# Dressing a Helical Pair for an Acyl Carrier Protein

The target is an acyl carrier protein from *Streptomyces*, a small helical protein that carries growing acyl chains on an arm attached to one of its serines. The face considered here poses a mixed chemical problem. Leucines, a methionine and valines form a greasy centre, while aspartates, glutamates and a histidine lie around it. A binder must cover the first group with hydrophobic side chains and answer the second with suitable charges and hydrogen bonds.

Target sequence: MAPYANGFETIRDLLSTHFDDVDTTMLTPHVTFESLGLDSLGLMEMLVVVHQRLGVTLSELGVDLSSELTVGDVAAALDRHIHSAQGSAEPDGAAV

Starting binder sequence: SALSDAEIEARFKDLFDQIDSVLERISAAQDAGADADEREELEEELLSIFRRAISFLREERRESESEEVRRQESMLEEAFKRYLALVR

Here is the predicted structure of the unmutated complex.
């Protein structure tokens, strides 16, 4: 279950709580995980933690292991799953 | 306690062989049309092993960064990319 309002807040919280050396105070979506200090092992660990903590499989996340992977890439993937079940107001005319 | 170079190499090889085996099982399950529950069980198994391998290599790197550690990191990265390609 994802308690956060959006994917960006979700990944920012994950970074701040699970990676001691990552500075999230000026985080923006265009920043790469590599620029935050995650090398190959760090990036793999981050993706595994996303799956294990958030319950989103890596197949659902759909991202590549790349030095160009951005916080925004992961945030967007999480948005698809965090908000997928959100309904609008009751369906008008659904009882029609 | 301190592990010899041979013991370190054997430990990584064991973890890597397990990763390779589960990757083969994921590929075979996809080819056979396995349902989502079966595929997820295999993925969870794989990720547990990846996490152990990552933790092992981080500990090795803290004690000594060598060409062997770098090679093992590269092997693990390539295996992870294989996994991502399989599940895409």
């Amino acid at each position: 279950m994802a308690p956060y309002a959006n994917g960006f807040e979700t990944i920012r919280d994950l970074l701040s709580t699970h990676f001691d050396d990552v500075d999230t105070t000026m985080l923006t979506p265009h920043v790469t995980f590599e620029s935050l200090g995650l090398d190959s092992l760090g990036l793999m660990e981050m993706l595994v933690v996303v799956h294990q903590r958030l319950g989103v499989t890596l197949s659902e996340l759909g991202v590549d292991l790349s030095s160009e992977l951005t916080v925004g890439d992961v945030a967007a993937a999480l948005d698809r799953h965090i908000h997928s079940a959100q309904g609008s107001a009751e369906p008008d005319g659904a009882a029609v | 306690s301190a592990l010899s170079d041979a013991e370190i190499e054997a430990r990584f090889k064991d973890l890597f062989d397990q990763i390779d085996s589960v990757l083969e099982r994921i590929s075979a399950a996809q080819d056979a049309g396995a349902d989502a529950d079966e595929r997820e069980e295999l993925e969870e198994e794989l990720l547990s092993i990846f996490r152990r391998a990552i933790s092992f290599l981080r500990e090795e790197r803290r004690e000594s960064e060598s060409e062997e550690v770098r090679r093992q990191e590269s092997m693990l990265e390539e295996a992870f990319k294989r996994y991502l390609a399989l599940v895409r």

The binder is an 88-residue minibinder that meets the target mainly through its helices 2 and 3. All structures here are computed models, and each change in binding was likewise a prediction, not a laboratory result. At every step, mutations were made in the template, the highest-ranked design up to that point; a design that ranked higher became the new template.

## Two helices across the target's surface

The opening step took Leu47 to Ile in the binder's helix 2. Leu47 had lain against the target's His51 and Leu58. The mutation was predicted to be harmless, with no real change in rank, and the template stayed as it was. Ile47 kept both contacts and added the target's Val48 and Gln52. Leucine and isoleucine are isomers of equal greasiness, which probably explains the small effect.

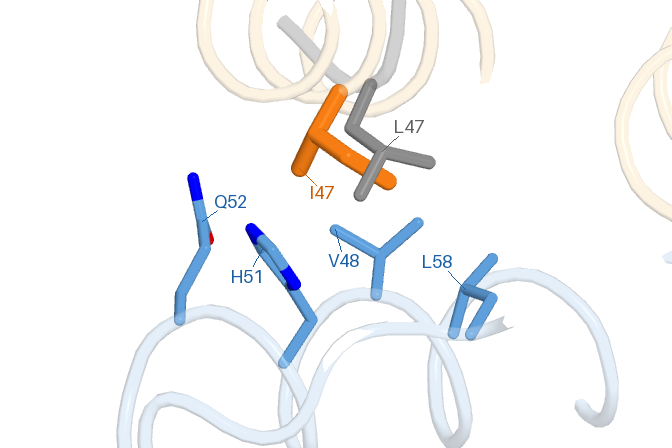
Leu47 to Ile beside the target's Val48, His51, Gln52 and Leu58, with the old side chain in gray, the new one in orange and the target's residues in blue. Dashes in these pictures mark polar contacts in a single prediction; only those that persist from model to model count as bonds in the text.

The next step moved to helix 3, with Leu84 to Ile. Leu84 had touched the target's Leu58, Asp64 and Leu65. By the score the variant was neither superior nor inferior, so the template was kept. Ile84 held only Leu65, while the backbone of the binder's Val87 gained a hydrogen bond to the target's Ser59. The hydrophobic character was unchanged, which may be what mattered.

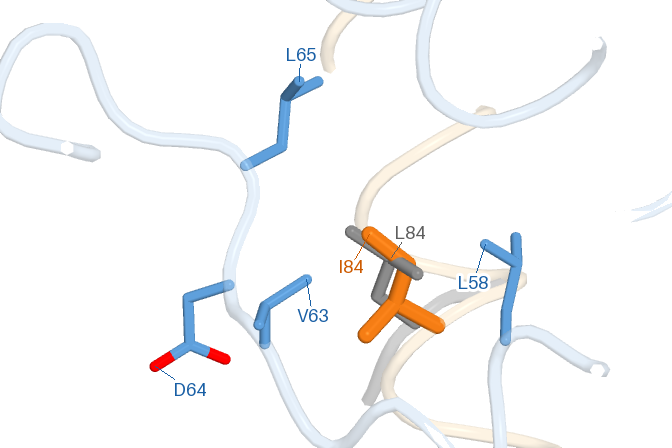
Leu84 to Ile near the target's Leu58, Val63, Asp64 and Leu65.

Three mutations were then combined: Arg58 to Lys in helix 2, and Glu73 to Ile and Val87 to Met in helix 3. Arg58 had rested on the target's Leu41 and formed a salt bridge with its Glu45; Glu73 had only grazed Leu41; Val87 had covered Ser59. Together they were predicted to be tolerated, ranking level with the template, which did not change. Lys58 kept the salt bridge, Ile73 settled against Leu41, and Met87 still covered Ser59. Conserved charge at position 58 is one likely reason that so little changed.

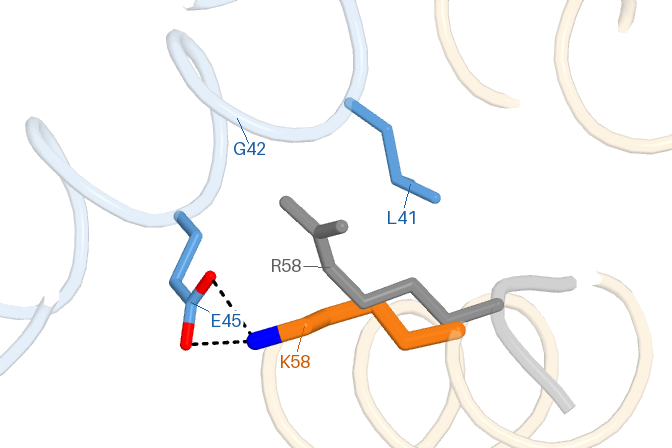
Arg58 to Lys near the target's Leu41, Gly42 and Glu45.

Leu84 to Met tested the same helix 3 position again, in a template where Leu84 still touched the target's Leu58, Asp64 and Leu65. The predicted effect was neutral, and the template stood. Met84 kept Asp64 and Leu65 but not Leu58. Val87 gained its backbone hydrogen bond to Ser59, while the binder's Arg58 lost its contact with Leu41. One hydrophobic side chain had again replaced another, which fits the flat result.

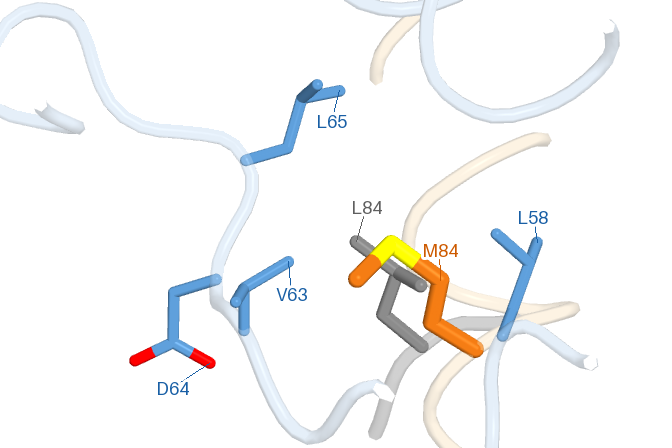
Leu84 to Met near the target's Leu58, Val63, Asp64 and Leu65.

## The patch around the target's Leu58

The following step joined three helix 3 mutations: Phe80 to Tyr, Tyr83 to Asn and Leu84 to Lys. Phe80 had spanned the target's Met44, Leu47, Val48, Leu58 and Leu65; Tyr83 had lain on Leu58; Leu84 had touched Leu58, Asp64 and Leu65. The combination ranked lower, and the template was retained. Tyr80 lost Leu65, Asn83 made no lasting contact, and Lys84 kept only Leu58. Adding polarity to a greasy patch is a plausible cause, though the three mutations cannot be separated.

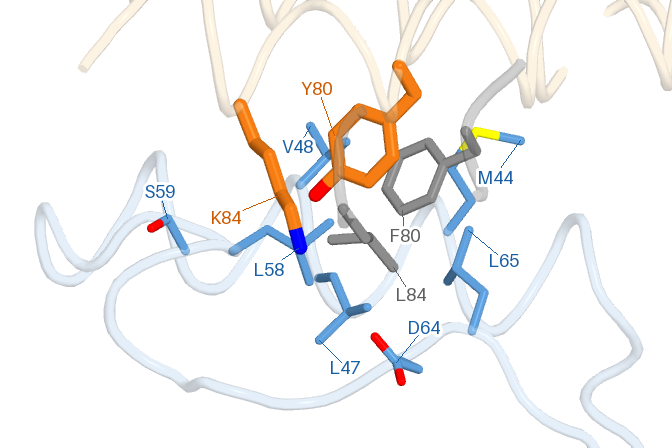
Phe80 to Tyr and Leu84 to Lys around the target's Met44, Leu47, Val48, Leu58, Ser59, Asp64 and Leu65.

Another triple paired Arg61 to Lys in helix 2 with Glu77 to Arg and Lys81 to Ala in helix 3. Arg61 had formed a salt bridge with the target's Asp39, Glu77 had touched Ser40, and Lys81 had lain along Leu65. The set was inferior by the score and was not carried forward. Lys61 preserved the salt bridge, and Arg77 hydrogen-bonded to Ser40 and to the backbone of Leu65, but the short Ala81 scarcely reached Leu65. That lost reach may have contributed; otherwise the contacts do not account for the result.

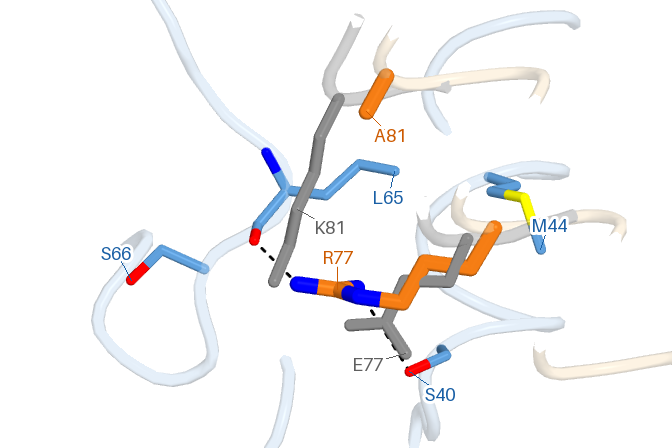
Glu77 to Arg and Lys81 to Ala near the target's Ser40, Met44, Leu65 and Ser66.

Tyr83 to Glu came next, alone. In helix 3, Tyr83 had covered the target's Leu58. The mutation was predicted to be severely damaging, and the template remained in place. Glu83 lost Leu58 and came only loosely near Ser59, although the binder's Arg51 gained a contact with Gln52. A charged side chain is a poor substitute for an aromatic ring beside a leucine, which likely explains much of the drop.

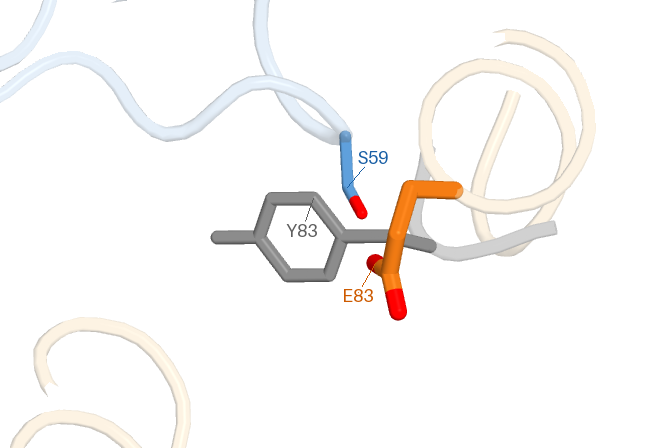
Tyr83 to Glu near the target's Ser59, with the old binder laid onto the new pose.

## The polar edge near the target's His51

On helix 2, Glu43 to Ala replaced a residue that had only brushed the target's Thr57 and Ser59. The predicted effect was positive, and this design became the new template. Ala43 itself sat only loosely near His51. Around it, the binder's Glu40 hydrogen-bonded to His51, Glu44 to Gln52, and Leu47 also touched Gln52. Removing a negative charge beside an acidic protein may have helped.

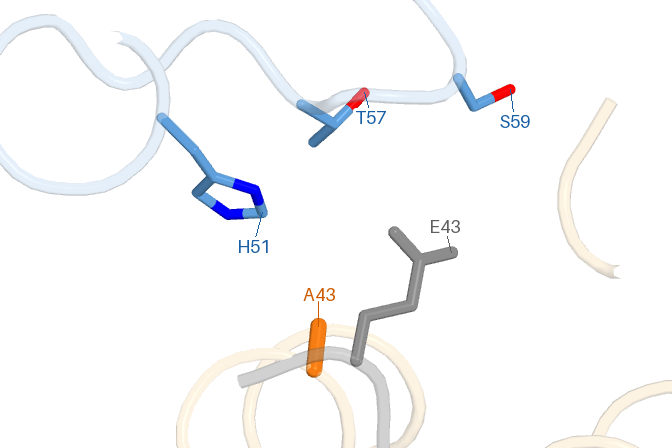
Glu43 to Ala near the target's His51, Thr57 and Ser59.

With Ala43 in place, a triple changed Glu44 to Asp in helix 2, and Glu73 to Thr and Phe80 to Leu in helix 3. Glu44 had hydrogen-bonded to the target's Gln52, Glu73 had touched Leu41, and Phe80 had spanned Met44, Leu47, Val48, Leu58 and Leu65. This variant ranked far lower, leaving the template unchanged. Asp44 bonded to His51 instead, and Thr73 kept Leu41, but Leu80 retained only Met44 and Leu65. The loss of aromatic bulk at position 80 is a reasonable suspect, not an isolated cause.

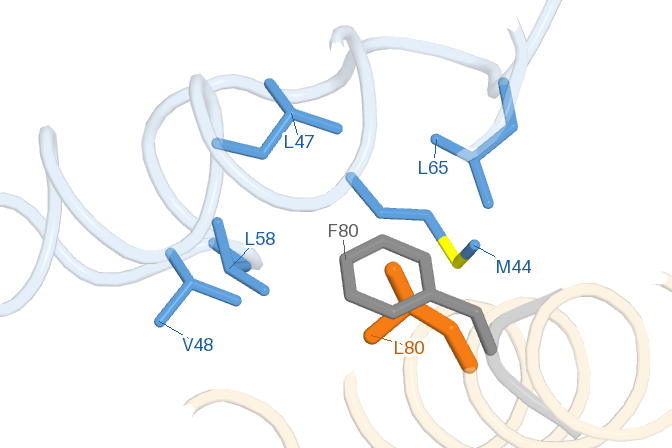
Phe80 to Leu among the target's Met44, Leu47, Val48, Leu58 and Leu65.

A further triple took Glu44 to Gln, Phe80 to Tyr and Arg88 to Lys, the last in the loop after helix 3. Glu44 and Phe80 had the contacts just described, and Arg88 had formed a salt bridge with the target's Asp64. The set was predicted to be strongly harmful, and the template was kept. Gln44 touched Gln52 without the hydrogen bond, Tyr80 lost Leu47, and Lys88 made no lasting contact. The missing charge pair with Asp64 may have mattered, but the trio hides each share.

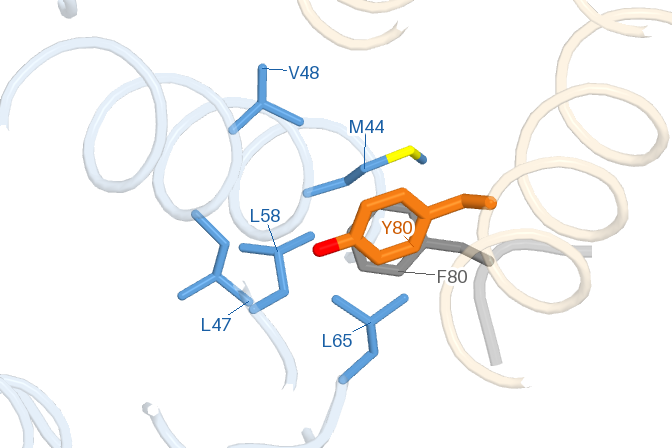
Phe80 to Tyr among the target's Met44, Leu47, Val48, Leu58 and Leu65.

Leu47 to Ile was then repeated, now beside Ala43. Leu47 was touching the target's Val48, His51 and Gln52. This time the mutation was predicted to be advantageous, and it entered the template. Ile47 kept those contacts and added Leu58, yet the hydrogen bonds from Glu40 and Glu44 disappeared, as did Glu73's contact with Leu41. The contacts do not clearly explain the gain; the earlier neutral result suggests that it depends on the neighbouring residue 43.

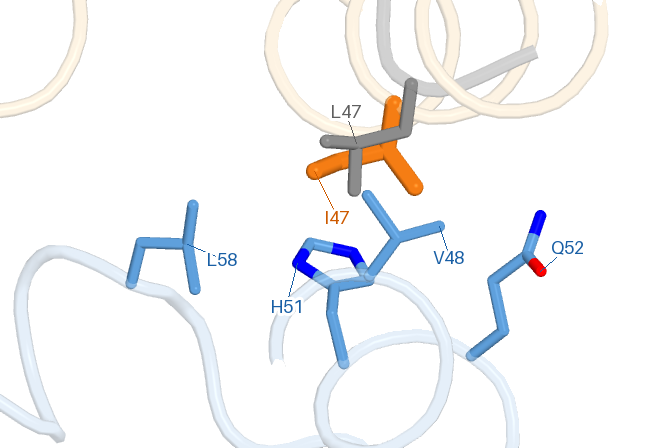
Leu47 to Ile, in the template carrying Ala43, near the target's Val48, His51, Gln52 and Leu58.

Three mutations followed together: Glu40 to Arg and Arg51 to Ser in helix 2, and Leu84 to Ile in helix 3. Glu40 now had no lasting contact; Arg51 had touched the target's Val48 and hydrogen-bonded to Gln52; Leu84 had lain on Leu58 and Leu65. The combination was superior by the score and became the template. Arg40 formed a salt bridge with Glu60 and a hydrogen bond to the backbone of Gly55. Ser51 had only loose contacts, and Ile84 kept Leu65. The new charge pair is a plausible source of the gain, though the set was not split.

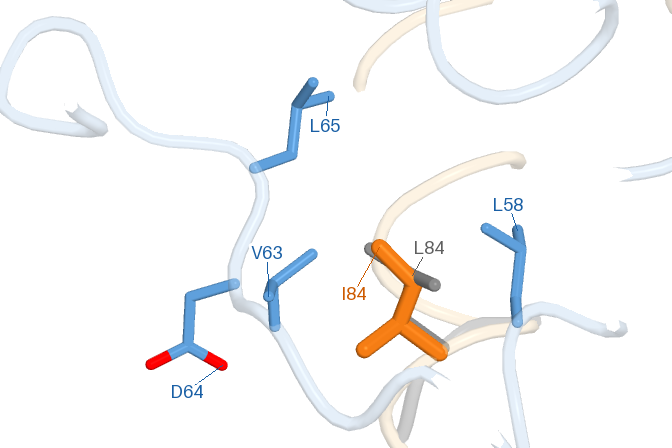
Leu84 to Ile near the target's Leu58, Val63, Asp64 and Leu65.

## From the outer side of helix 3 to the middle of helix 2

Ala85 to Glu altered a helix 3 residue that had no lasting contact with the target. It was predicted to be harmless, ranking level with the template, which stayed. Glu85 made no lasting contact either, consistent with a position away from the interface.

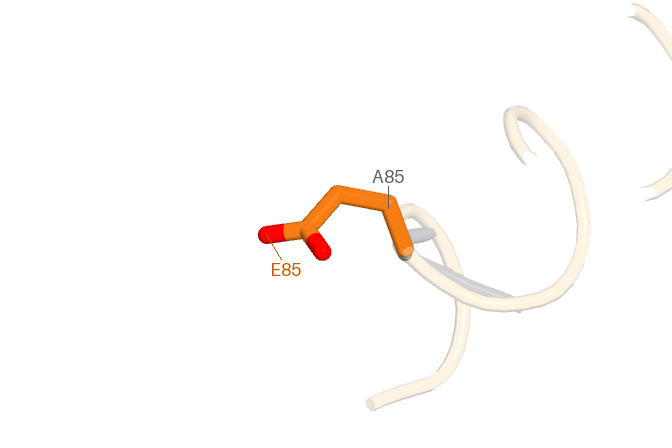
Ala85 to Glu, with no target residue close enough to be drawn.

Ile84 to Leu reversed one part of the current template. Ile84 had rested on the target's Leu65. The rank was essentially unchanged, so isoleucine was kept. Leu84 recovered Leu58 and Asp64 beside Leu65, and the binder's Ile47 regained Leu58. The extra contacts brought no predicted benefit, in keeping with the similar chemistry of the two residues.

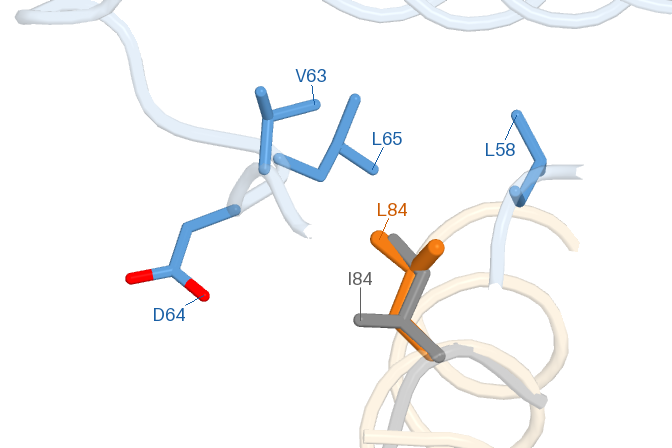
Ile84 to Leu near the target's Leu58, Val63, Asp64 and Leu65.

Ile54 to Gly struck the middle of helix 2, where Ile54 had touched the target's Leu41, Met44 and Glu45. The predicted effect was strongly negative, and the template was not altered. Gly54 came only loosely near Met44 and Glu45; the binder's Arg58 also lost Leu41, and Phe80 lost Val48. Glycine has no side chain with which to replace the greasy contact, the likely reason for the fall.

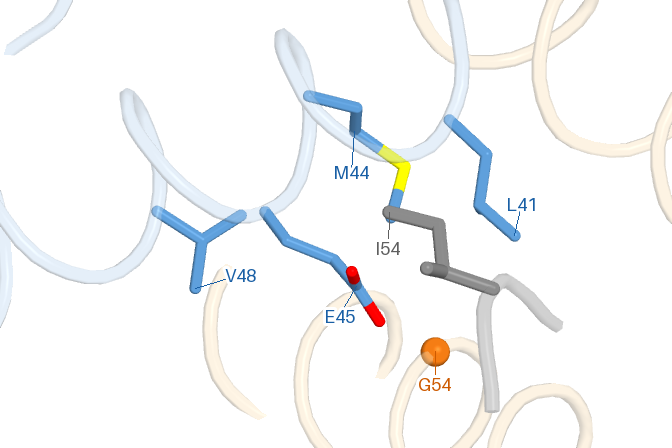
Ile54 to Gly near the target's Leu41, Met44, Glu45 and Val48.

Another triple changed Glu44 to His in helix 2, and Tyr83 to Phe and Ile84 to Tyr in helix 3. Glu44 had hydrogen-bonded to the target's His51, Tyr83 had covered Leu58, and Ile84 had rested on Leu65. The set ranked far lower, and the template stood. His44 and Phe83 kept their partners, while Tyr84 reached Leu58 and Leu65 and hydrogen-bonded to the backbone of Val63. Nearby, Phe80 lost Val48, Lys81 lost Leu65 and Val87 lost Ser59. The bulk of Tyr84 may have disturbed these neighbours, but the cause was not isolated.

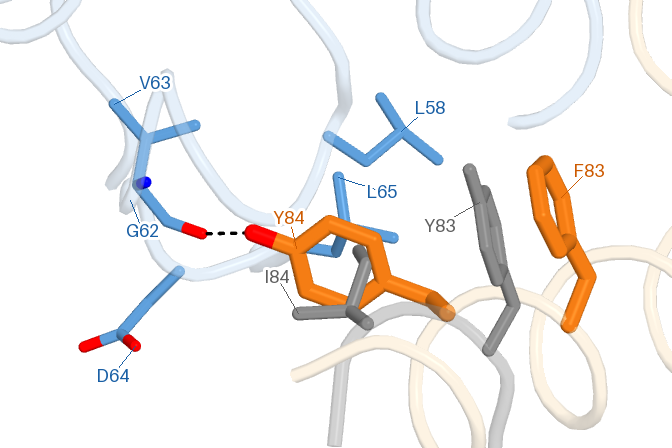
Tyr83 to Phe and Ile84 to Tyr near the target's Leu58, Gly62, Val63, Asp64 and Leu65.

The overall best was therefore the template carrying Arg40, Ala43, Ile47, Ser51 and Ile84, predicted to rank far above the starting design.

Final binder sequence: SALSDAEIEARFKDLFDQIDSVLERISAAQDAGADADERRELAEELISIFSRAISFLREERRESESEEVRRQESMLEEAFKRYIALVR

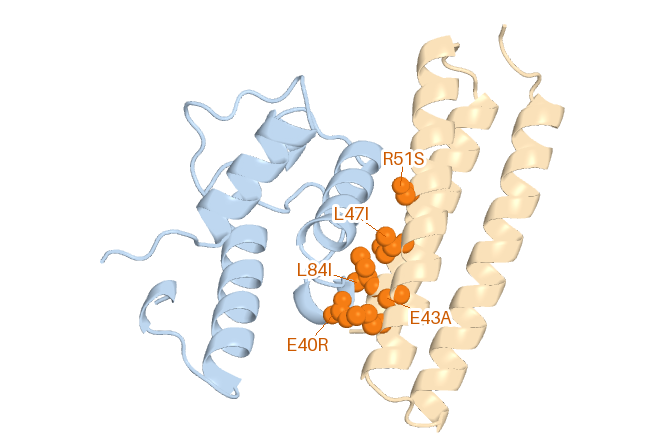
The whole final complex, with the target in pale blue, the binder in pale orange, and the side chains that differ from the start as orange spheres.

## What this target wants from a binder

The predictions favor a greasy core on the binder. Position 54 needs a side chain such as isoleucine against the target's Leu41 and Met44; glycine there was costly by itself. Position 83 favors tyrosine over Leu58, and glutamate should be avoided. Phenylalanine looks preferable at position 80, although its tyrosine and leucine replacements were tested only in company. Position 84 accepts leucine, isoleucine or methionine; lysine and tyrosine appeared only in sets that fell. At position 47, isoleucine was favored once alanine occupied position 43.

Around that core, charge should complement the target. Arg61 and Arg88 face Asp39 and Asp64, and a basic residue at position 58 faces Glu45. Arg40 adds a modelled partner for Glu60, though its benefit was never separated from that of Ser51. Alanine is favored over glutamate at position 43. Glutamate at position 44 remains the safer choice near His51, since its aspartate, glutamine and histidine replacements all came in losing sets, where blame is shared. Position 85, away from the target, appears free to vary.